Biochemist: The target is a bacterial SnoaL-like domain-containing protein, with this sequence: MTDKLSDEQLAQLFAKQEITERLAAYCRAMDRIDLDLARSVFHPDAVLDYGAMFTGSTDEFAEFIGAVHPAFEGHVHHLGSIGINVHGDEAGSEAYVISRLRSRMDDGTFSDFVSYGRYVDEWQRRQGIWRISRRHYLHVLDETRPITAPAFPAGGSRDRNDPVYGALERPGKQNS

The starting antibody Fv, with heavy (HC) and light (LC) chains each numbered sequentially, is: VH: QVQLLESGAELARPGASVKLSCKASGYDFTVYQMQWVRQRPGQGLEWIGAISIFYDLKRYSQKFKGKATLTADTSSSTASMQLSSLASEDSAVYYCARVSLSSHYWGQGTSVTVSS VL: DIQMTQSPSSLSASLGGKVTITCKANQDIRKFLAWYQHKPGKGPRLLIYYADRLASGISSRFSGSGSGRDYSFSISNLEPEDAATYYCLQSGGQASTFGGGTKLEIK

A model of the two together, with the target as the first chain:
């Protein structure tokens, strides 16, 4: 019986938490079109494989997102079930994701493309930091839905003016 | 090596239509969007529209809705723009461009002349 | 479509000098703004993207800044090759929009 976690058990817990936070940061980056945050989730030499949709580097992926996604009316990436296996300075993960991309139509209505997929990721800890070394996105299901009248205006913003950046930073520290 | 080869000069009468093509090579045609831009004599650059093959999404400047129609053929790696109901003000040089956030490749331009 | 007001429409400057050109959008474009150089007989050349980032192979004499609706572009230590027309292009909306252009002459 042990009353305390071993150093290895603690390292496992911290790694799983950091990986979970990086996956969430990726979704936040996509939703706010924050390309620097998106790049920070991946190692500089990472390979991103979105199948027939895209295969390339983190920089190429950020280039694509920055060129195309601003034209959408809005988008949401919602993470679901997450599994993580950590072995030393390497890890594997699976995360379910629902993404919703809203386009404004000519008649003033909207069309939502909703995609259900899985992020199957390989991770490496380098210089004390966990980042994705290989991303494999697996598309599962999709649908397109007409939206005639959203009930509420969207809150926040799809840029770094979103309140989340203040909430995740410690604003009082900036004054010190 | 990325190349965009545009179709040749067009001479048209008012009211006619023309179809301009832009054949791409040296990159994954389906990943990058194609944009179309024109410059009328003595005028600045005008953005016409873009096609994202990845999302099957077409976007047009309000001025060019109903004037321009964008298509892409992945089997030939060719983007096309049809201009309809041509008028003298449509006389211009028309460019296709593969434009990502930080990089750009432009076609050589296609001259369209509309004369009565 | 988002309206872009680019100023000035033309200017002249001396070799080794500095010029600043502005673009103002009529709504927030979230730094999705590029600056292009255009010379007759050539395709436009990307200089600055995402408001303040230097494109690959472009001299650090070119710089950009801004956020929200207000953006600036500067060329320092002017060279004869800088004589051209400069355009901003916003890509923060559904459709993109060029500014009206600025013709730069070097005296």
């Amino acid at each position: 019986m042990t009353d305390k976690l071993s150093d290895e058990q603690l390292a496992q817990l911290f790694a799983k938490q950091e990986i979970t936070e990086r996956l969430a940061a990726y979704c936040r980056a996509m939703d706010r079109i924050d390309l620097d945050l998106a790049r920070s989730v991946f190692h500089p030499d990472a390979v991103l494989d979105y199948g027939a949709m895209f295969t390339g580097s983190t920089d190429e992926f950020a280039e694509f997102i920055g060129a195309v996604h601003p034209a959408f009316e809005g988008h949401v990436h919602h993470l679901g079930s997450i599994g993580i296996n950590v072995h030393g300075d390497e890890a594997g993960s699976e995360a379910y994701v629902i993404s919703r991309l809203r386009s404004r139509m000519d008649d003033g209505t909207f069309s939502d493309f909703v995609s259900y997929g899985r992020y199957v990721d390989e991770w490496q800890r380098r210089q004390g930091i966990w980042r994705i070394s290989r991303r494999h996105y697996l598309h599962v299901l999709d649908e397109t839905r007409p939206i005639t009248a959203p009930a509420f205006p969207a809150g926040g913003s799809r840029d770094r003016n979103d309140p989340v950046y203040g909430a995740l930073e410690r604003p009082g520290k900036q004054n010190s | 090596q990325v190349q965009l080869l545009e179709s040749g000069a067009e001479l048209a009468r008012p009211g006619a239509s023309v179809k301009l093509s832009c054949k791409a090579s040296g990159y994954d045609f389906t990943v990058y969007q194609m944009q179309w831009v024109r410059q009328r004599p003595g005028q600045g650059l005008e953005w016409i529209g873009a096609i994202s093959i990845f999302y099957d999404l077409k976007r047009y400047s309000q001025k060019f809705k109903g004037k321009a129609t964008l298509t892409a053929d992945t089997s030939s790696s060719t983007a096309s723009m049809q201009l309809s109901s041509l008028a003298s003000e449509d006389s211009a040089v028309y460019y296709c461009a593969r434009v990502s956030l930080s990089s750009h490749y432009w076609g050589q331009g296609t001259s369209v002349t509309v004369s009565s | 479509d988002i309206q872009m007001t680019q100023s000035p429409s033309s200017l002249s400057a001396s070799l080794g000098g500095k010029v600043t050109i502005t673009c103002k959008a009529n709504q927030d474009i979230r730094k999705f703004l590029a600056w292009y150089q255009h010379k007759p007989g050539k395709g436009p050349r990307l200089l600055i993207y995402y408001a303040d980032r230097l494109a690959s192979g472009i001299s650090s004499r070119f710089s950009g800044s801004g956020s929200g609706r207000d953006y600036s572009f500067s060329i320092s230590n002017l060279e004869p090759e800088d004589a051209a027309t400069y355009y901003c292009l916003q890509s923060g909306g559904q459709a993109s929009t060029f500014g009206g252009g600025t013709k730069l002459e070097i005296k």

Structural biologist: Every structure and every change in binding here is a computed prediction, unconfirmed by measurement.

Biochemist: What does HC F54L with LC F32N do?

Structural biologist: That candidate is predicted to bind far more weakly. Originally, HC Phe54 lies against target Met53 and Phe64, and LC Phe32 against target Ile33 and Pro70. Removing both rings probably costs hydrophobic contact, but the new complex cannot be modelled reliably.

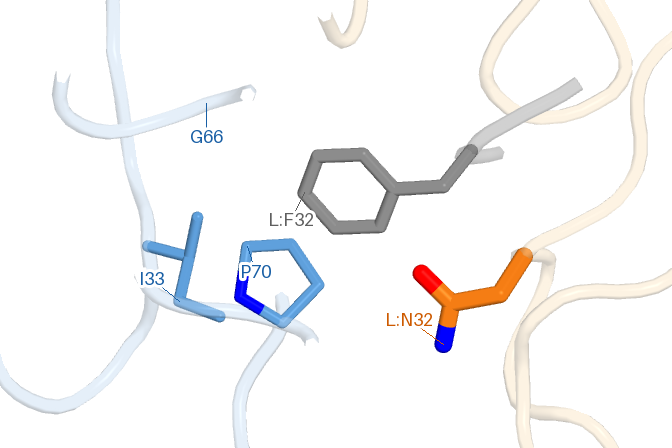
LC F32N near target Ile33 and Pro70, with the old side chain gray, the new one orange and target residues blue. Dashes in these pictures mark polar contacts in a single prediction; some don't hold up in repeat predictions, and the text doesn't count them.

Biochemist: What about HC L101F, in CDR-H3?

Structural biologist: Predicted binding is stronger, so this becomes the working design. Like leucine, phenylalanine touches target Glu63 and Gly66 and hydrogen-bonds to Glu63 through its backbone. It also reaches target Leu35 and adds a backbone-to-backbone bond with Glu63. The larger ring seems to cover more of this helical surface.

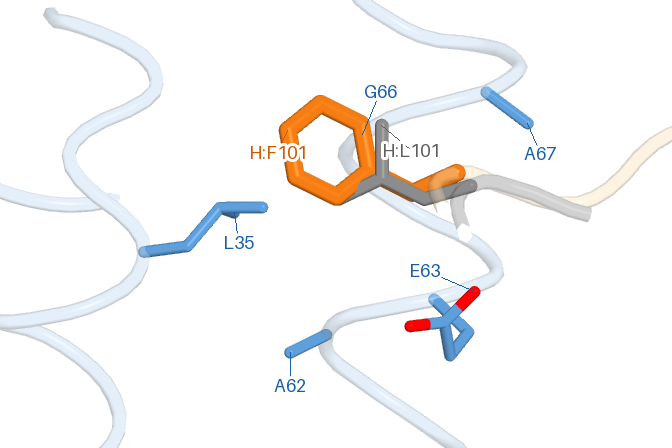
HC L101F with target Leu35, Glu63 and Gly66.

Biochemist: And HC S102Y with LC R30I?

Structural biologist: It is far inferior by the score, and the antibody sits differently. HC Ser102 hydrogen-bonds to target Glu63 through both backbone and side chain, whereas tyrosine bonds to the backbone of Glu63 and Phe64. LC Ile30 meets target Phe113, giving up arginine's bond to the target Pro70 backbone. Either swap could drive the shift.

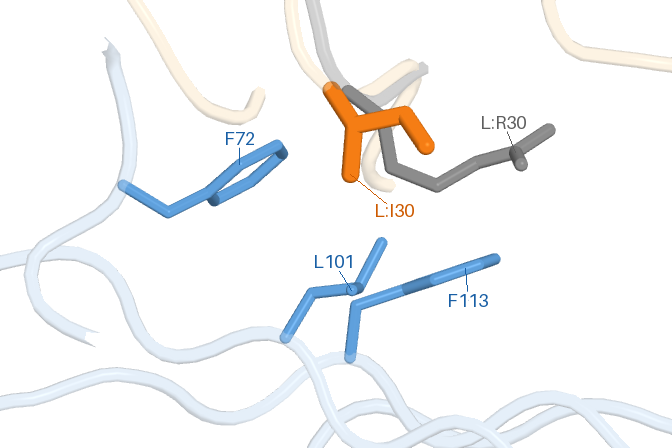
LC R30I near target Phe72, Leu101 and Phe113, with the old binder laid onto the new pose.

Biochemist: How does HC R59V/F101Q fare?

Structural biologist: It is expected to hurt badly, and no dependable binding arrangement emerges. HC Arg59 normally rests on target Ala71, and HC Phe101 on target Leu35. Valine is shorter and glutamine is polar, so both contacts may suffer.

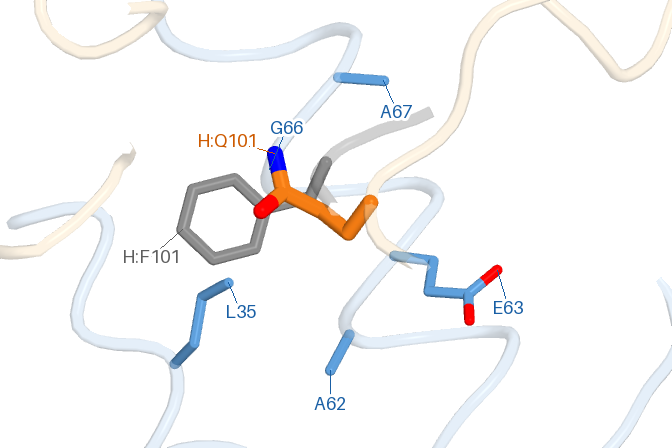
HC F101Q beside target Leu35, Glu63 and Gly66.

Biochemist: What happens with HC D28N/M34I, in CDR-H1?

Structural biologist: This is predicted to bind more tightly, and both swaps enter the working design. Neither original residue consistently touches the target. HC Asn28 only grazes target Met53 and Phe54, and HC Ile34 makes no lasting contact, so the contacts do not explain the gain.

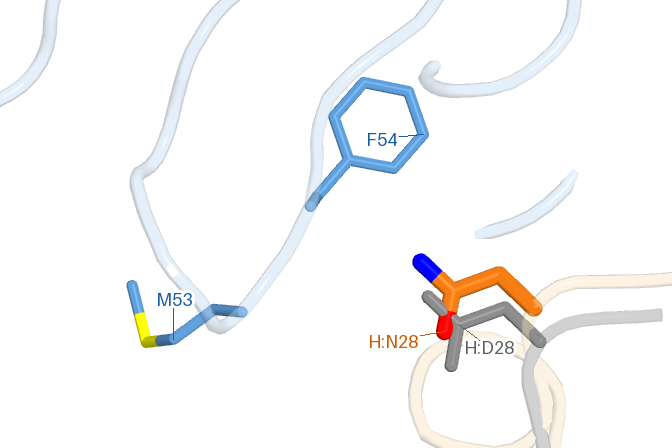
HC D28N near target Met53 and Phe54.

Biochemist: And HC L57I/S100I?

Structural biologist: Predicted binding is much weaker, with no trustworthy placement of the antibody. In the working design, HC Leu57 touches target Phe72 and HC Ser100 hydrogen-bonds to target Glu63. Isoleucine cannot supply serine's hydroxyl, and its branching may fit poorly at either site.

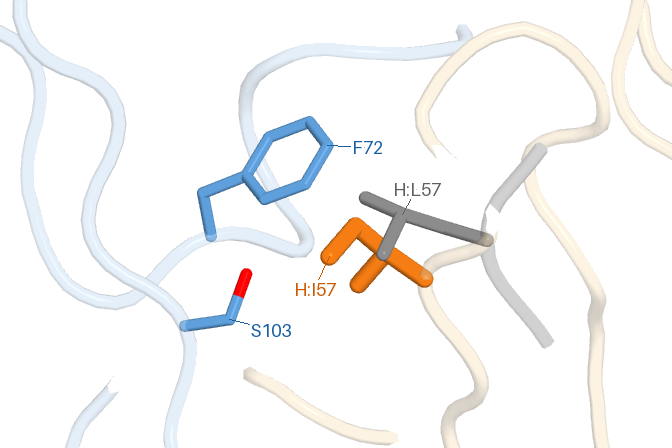
HC L57I beside target Phe72 and Ser103.

Biochemist: What does HC L57F/K58T do in CDR-H2?

Structural biologist: It is superior by the score and becomes the working design. HC Phe57 keeps leucine's contact with target Phe72 and adds Ala71 and Ser103, while HC residue 58 has no persistent contact either way. LC Gln94 gains a hydrogen bond to the target Arg104 backbone, and LC Arg30 trades packing against target Arg158 for a bond to its backbone. The broader ring plausibly helps, though its effect is not isolated.

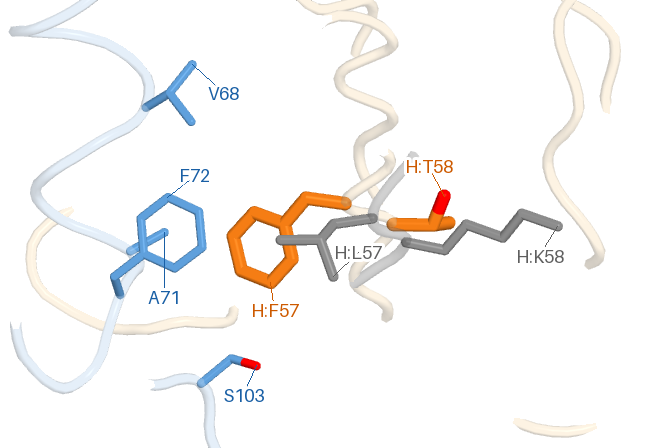
HC L57F/K58T with target Ala71, Phe72 and Ser103.

Biochemist: What about HC Y55P?

Structural biologist: It is predicted to bind more weakly. HC Tyr55 nestles among target Phe64, Val68, His69, Phe72 and Leu101 and hydrogen-bonds to His69. Proline retains only Val68 and Phe72, apparently too small to fill this largely hydrophobic pocket. HC Tyr32 also loses its hold on target Glu60 and Glu63.

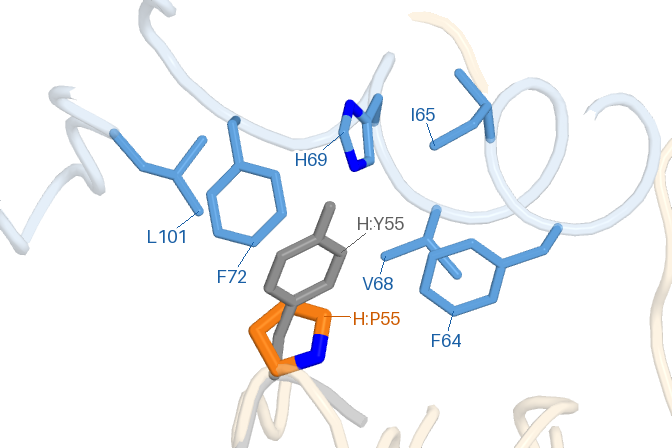
HC Y55P among target Phe64, Val68, His69, Phe72 and Leu101.

Biochemist: And HC Y32N/S102H?

Structural biologist: That pair is expected to hurt greatly. HC Tyr32 hydrogen-bonds to the target Glu60 backbone and leans on Glu63 and Phe64, but asparagine keeps none of this. HC His102 merely brushes Glu60 and Glu63, without serine's bonds. The grip on this target helix appears to loosen at both positions.

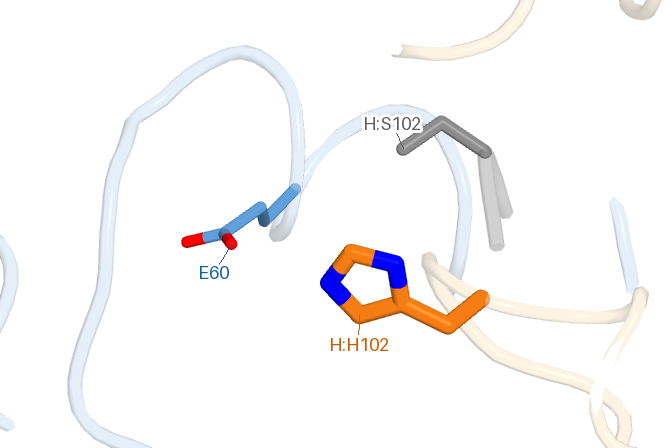
HC S102H near target Glu60, with the old binder laid onto the new pose.

Biochemist: How does HC Y32F/S102K compare with the working design?

Structural biologist: Predicted binding is weaker. HC Phe32 preserves the ring contacts with target Glu63 and Phe64 but lacks the bond to Glu60. HC Lys102 keeps the backbone bond to Glu63, loses serine's side-chain bond and brings positive charge near target Arg39. The missing hydroxyls or that repulsion could be responsible.

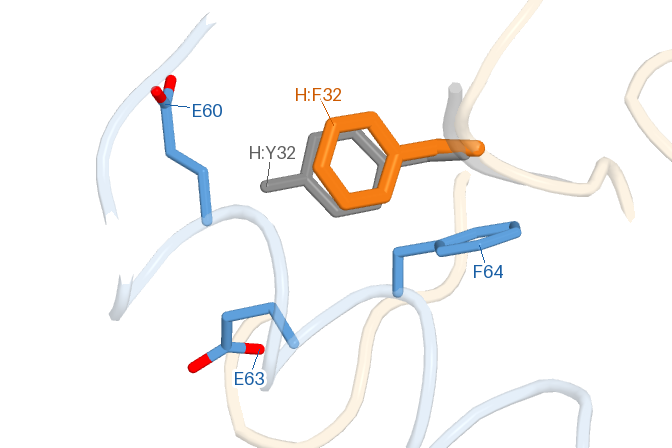
HC Y32F with target Glu60, Glu63 and Phe64.

Biochemist: What about HC Y55F alone?

Structural biologist: It is predicted to bind much more weakly. The ring still meets target Phe64, Val68, Phe72 and Leu101, but the His69 hydrogen bond disappears, as do HC Tyr32's contacts. Only a hydroxyl is removed, suggesting that it helps seat the antibody. The contacts do not explain why proline, which also lacks it, costs less.

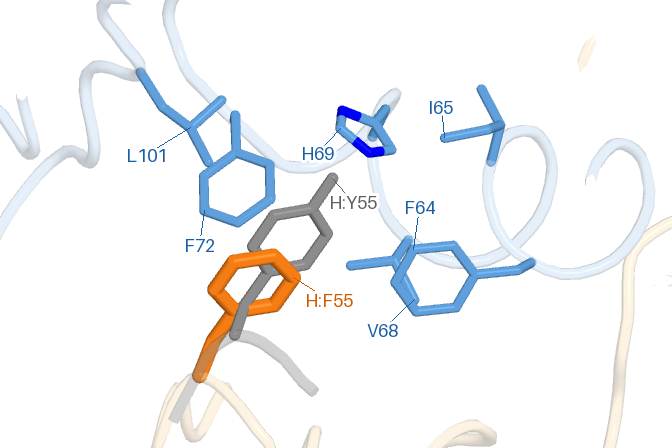
HC Y55F among target Phe64, Val68, His69, Phe72 and Leu101.

Biochemist: And HC Q33T/Y55F?

Structural biologist: That is far inferior by the score. HC Gln33 bonds to the target Ala67 backbone and touches Val68, while the shorter threonine just skims Val68. HC Phe55 touches target His69 without bonding, and HC Tyr32 disengages. Since Y55F alone is so costly, threonine's share is unclear.

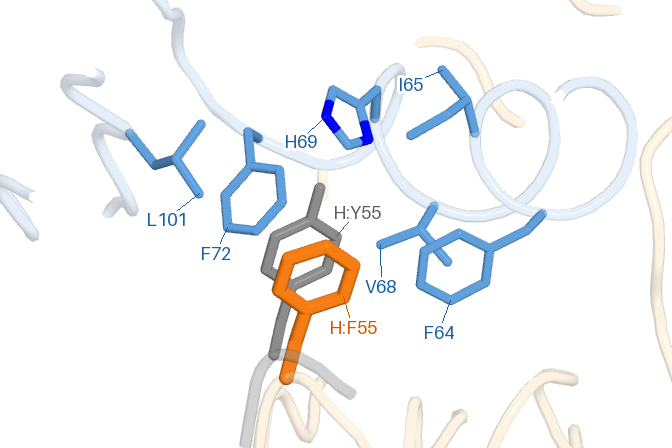
HC Y55F with target Phe64, His69 and Phe72.

Biochemist: What comes of HC R59G with LC Q94R?

Structural biologist: The combination is expected to hurt. Glycine gives up HC Arg59's contact with target Ala71. LC Arg94 keeps glutamine's bond to the target Arg104 backbone, loses its packing there and forms a salt bridge with target Asp106. That exposed charge pair may be worth less than the lost packing.

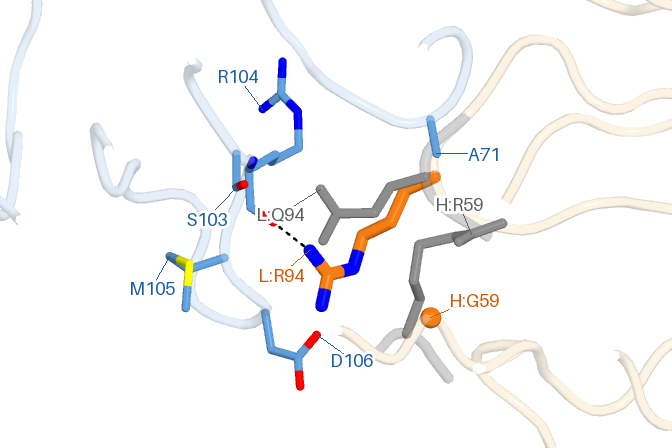
LC Q94R and HC R59G near target Ala71, Arg104 and Asp106.

Biochemist: And LC G93R, in CDR-L3?

Structural biologist: Predicted binding is essentially unchanged, so the working design keeps glycine. Both residues make only glancing contact with target Pro70 and Ala71, and the long side chain seems to find no partner.

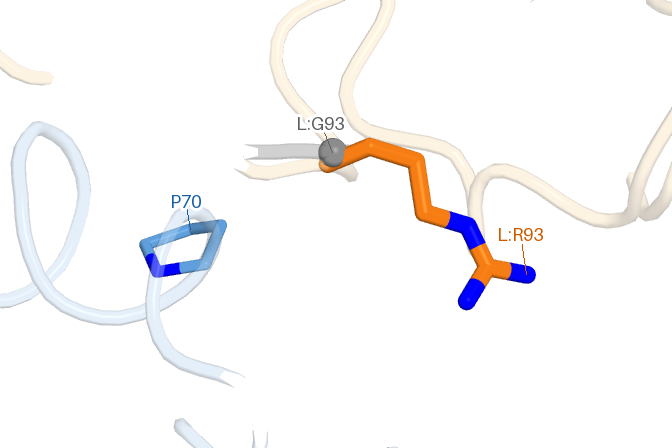
LC G93R near target Pro70.

Biochemist: What about HC Y55F with LC Q94D?

Structural biologist: Predicted binding is far weaker, and the complex is too uncertain to read. The swaps remove the hydroxyl that bonds to target His69 and the glutamine that bonds to target Arg104. Aspartate might be repelled by target Asp106, but Y55F could account for the loss by itself.

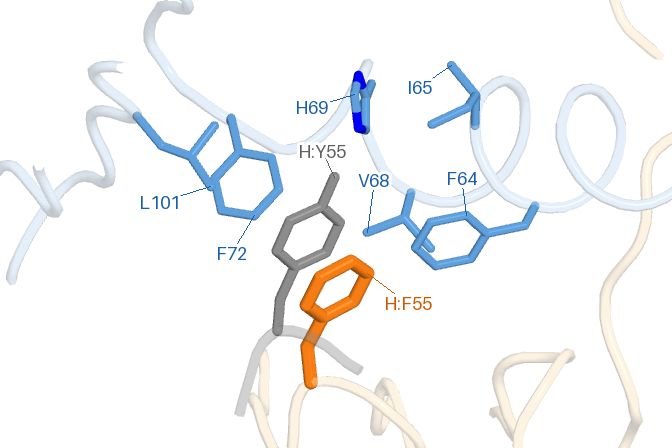
HC Y55F near target Phe64, His69 and Phe72, with the variant laid onto the earlier design's pose.

Biochemist: What does HC F101L do in the current working design?

Structural biologist: It is predicted to bind more weakly. Leucine retains the backbone bonds to target Glu63 but no longer reaches Leu35, and HC Tyr32 loses its contacts. This suggests that the ring's reach, more than those backbone bonds, gives phenylalanine its advantage.

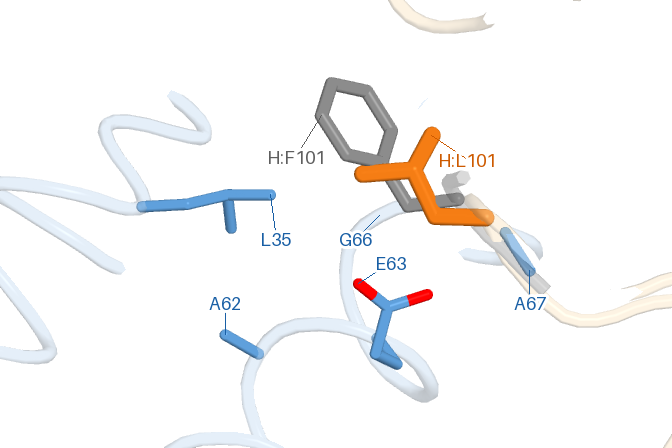
HC F101L with target Leu35, Glu63 and Gly66.

Biochemist: And HC S100E/S102T?

Structural biologist: It is expected to hurt substantially. HC Glu100 replaces a hydrogen bond to target Glu63 with a neighboring negative charge, a likely source of repulsion. HC Thr102 keeps a side-chain bond to Glu63 but loses the backbone one, and HC Tyr32 lets go.

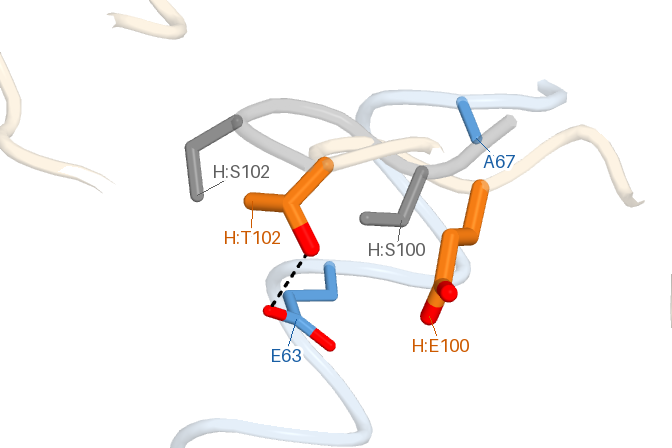
HC S102T/S100E near target Glu63 and Ala67.

Biochemist: Which design comes out best overall?

Structural biologist: The one carrying HC D28N/M34I/L57F/K58T/L101F, with LC unchanged. Its interface is modelled with confidence, and it is predicted to bind far more tightly than the start. Its sequence is: VH: QVQLLESGAELARPGASVKLSCKASGYNFTVYQIQWVRQRPGQGLEWIGAISIFYDFTRYSQKFKGKATLTADTSSSTASMQLSSLASEDSAVYYCARVSFSSHYWGQGTSVTVSS VL: DIQMTQSPSSLSASLGGKVTITCKANQDIRKFLAWYQHKPGKGPRLLIYYADRLASGISSRFSGSGSGRDYSFSISNLEPEDAATYYCLQSGGQASTFGGGTKLEIK

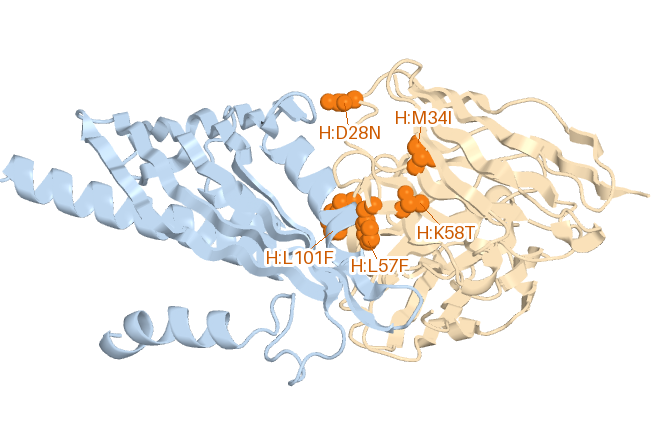
The final complex, with the target pale blue, the binder pale orange and side chains that differ from the start as orange spheres.

Biochemist: So what does this target want from a binder?

Structural biologist: The predictions favor aromatic rings around the target helix running from Glu60 to Ala71. The best evidence, from single swaps, supports HC Tyr55, with its hydroxyl bonded to target His69, and HC Phe101, reaching target Leu35. Paired swaps suggest keeping HC Tyr32 near target Glu60, HC Phe54 against target Met53 and Phe64, HC Phe57 against target Phe72, and LC Phe32 against target Pro70.

They also favor small hydroxyl donors, HC Ser100 and Ser102, facing target Glu63. HC Gln33, LC Arg30 and LC Gln94 bond to the target backbone and HC Arg59 rests on target Ala71, though none is changed alone. The modelled results argue against shrinking the rings, removing the tyrosine hydroxyls, crowding target Glu63 or placing negative charge beside it.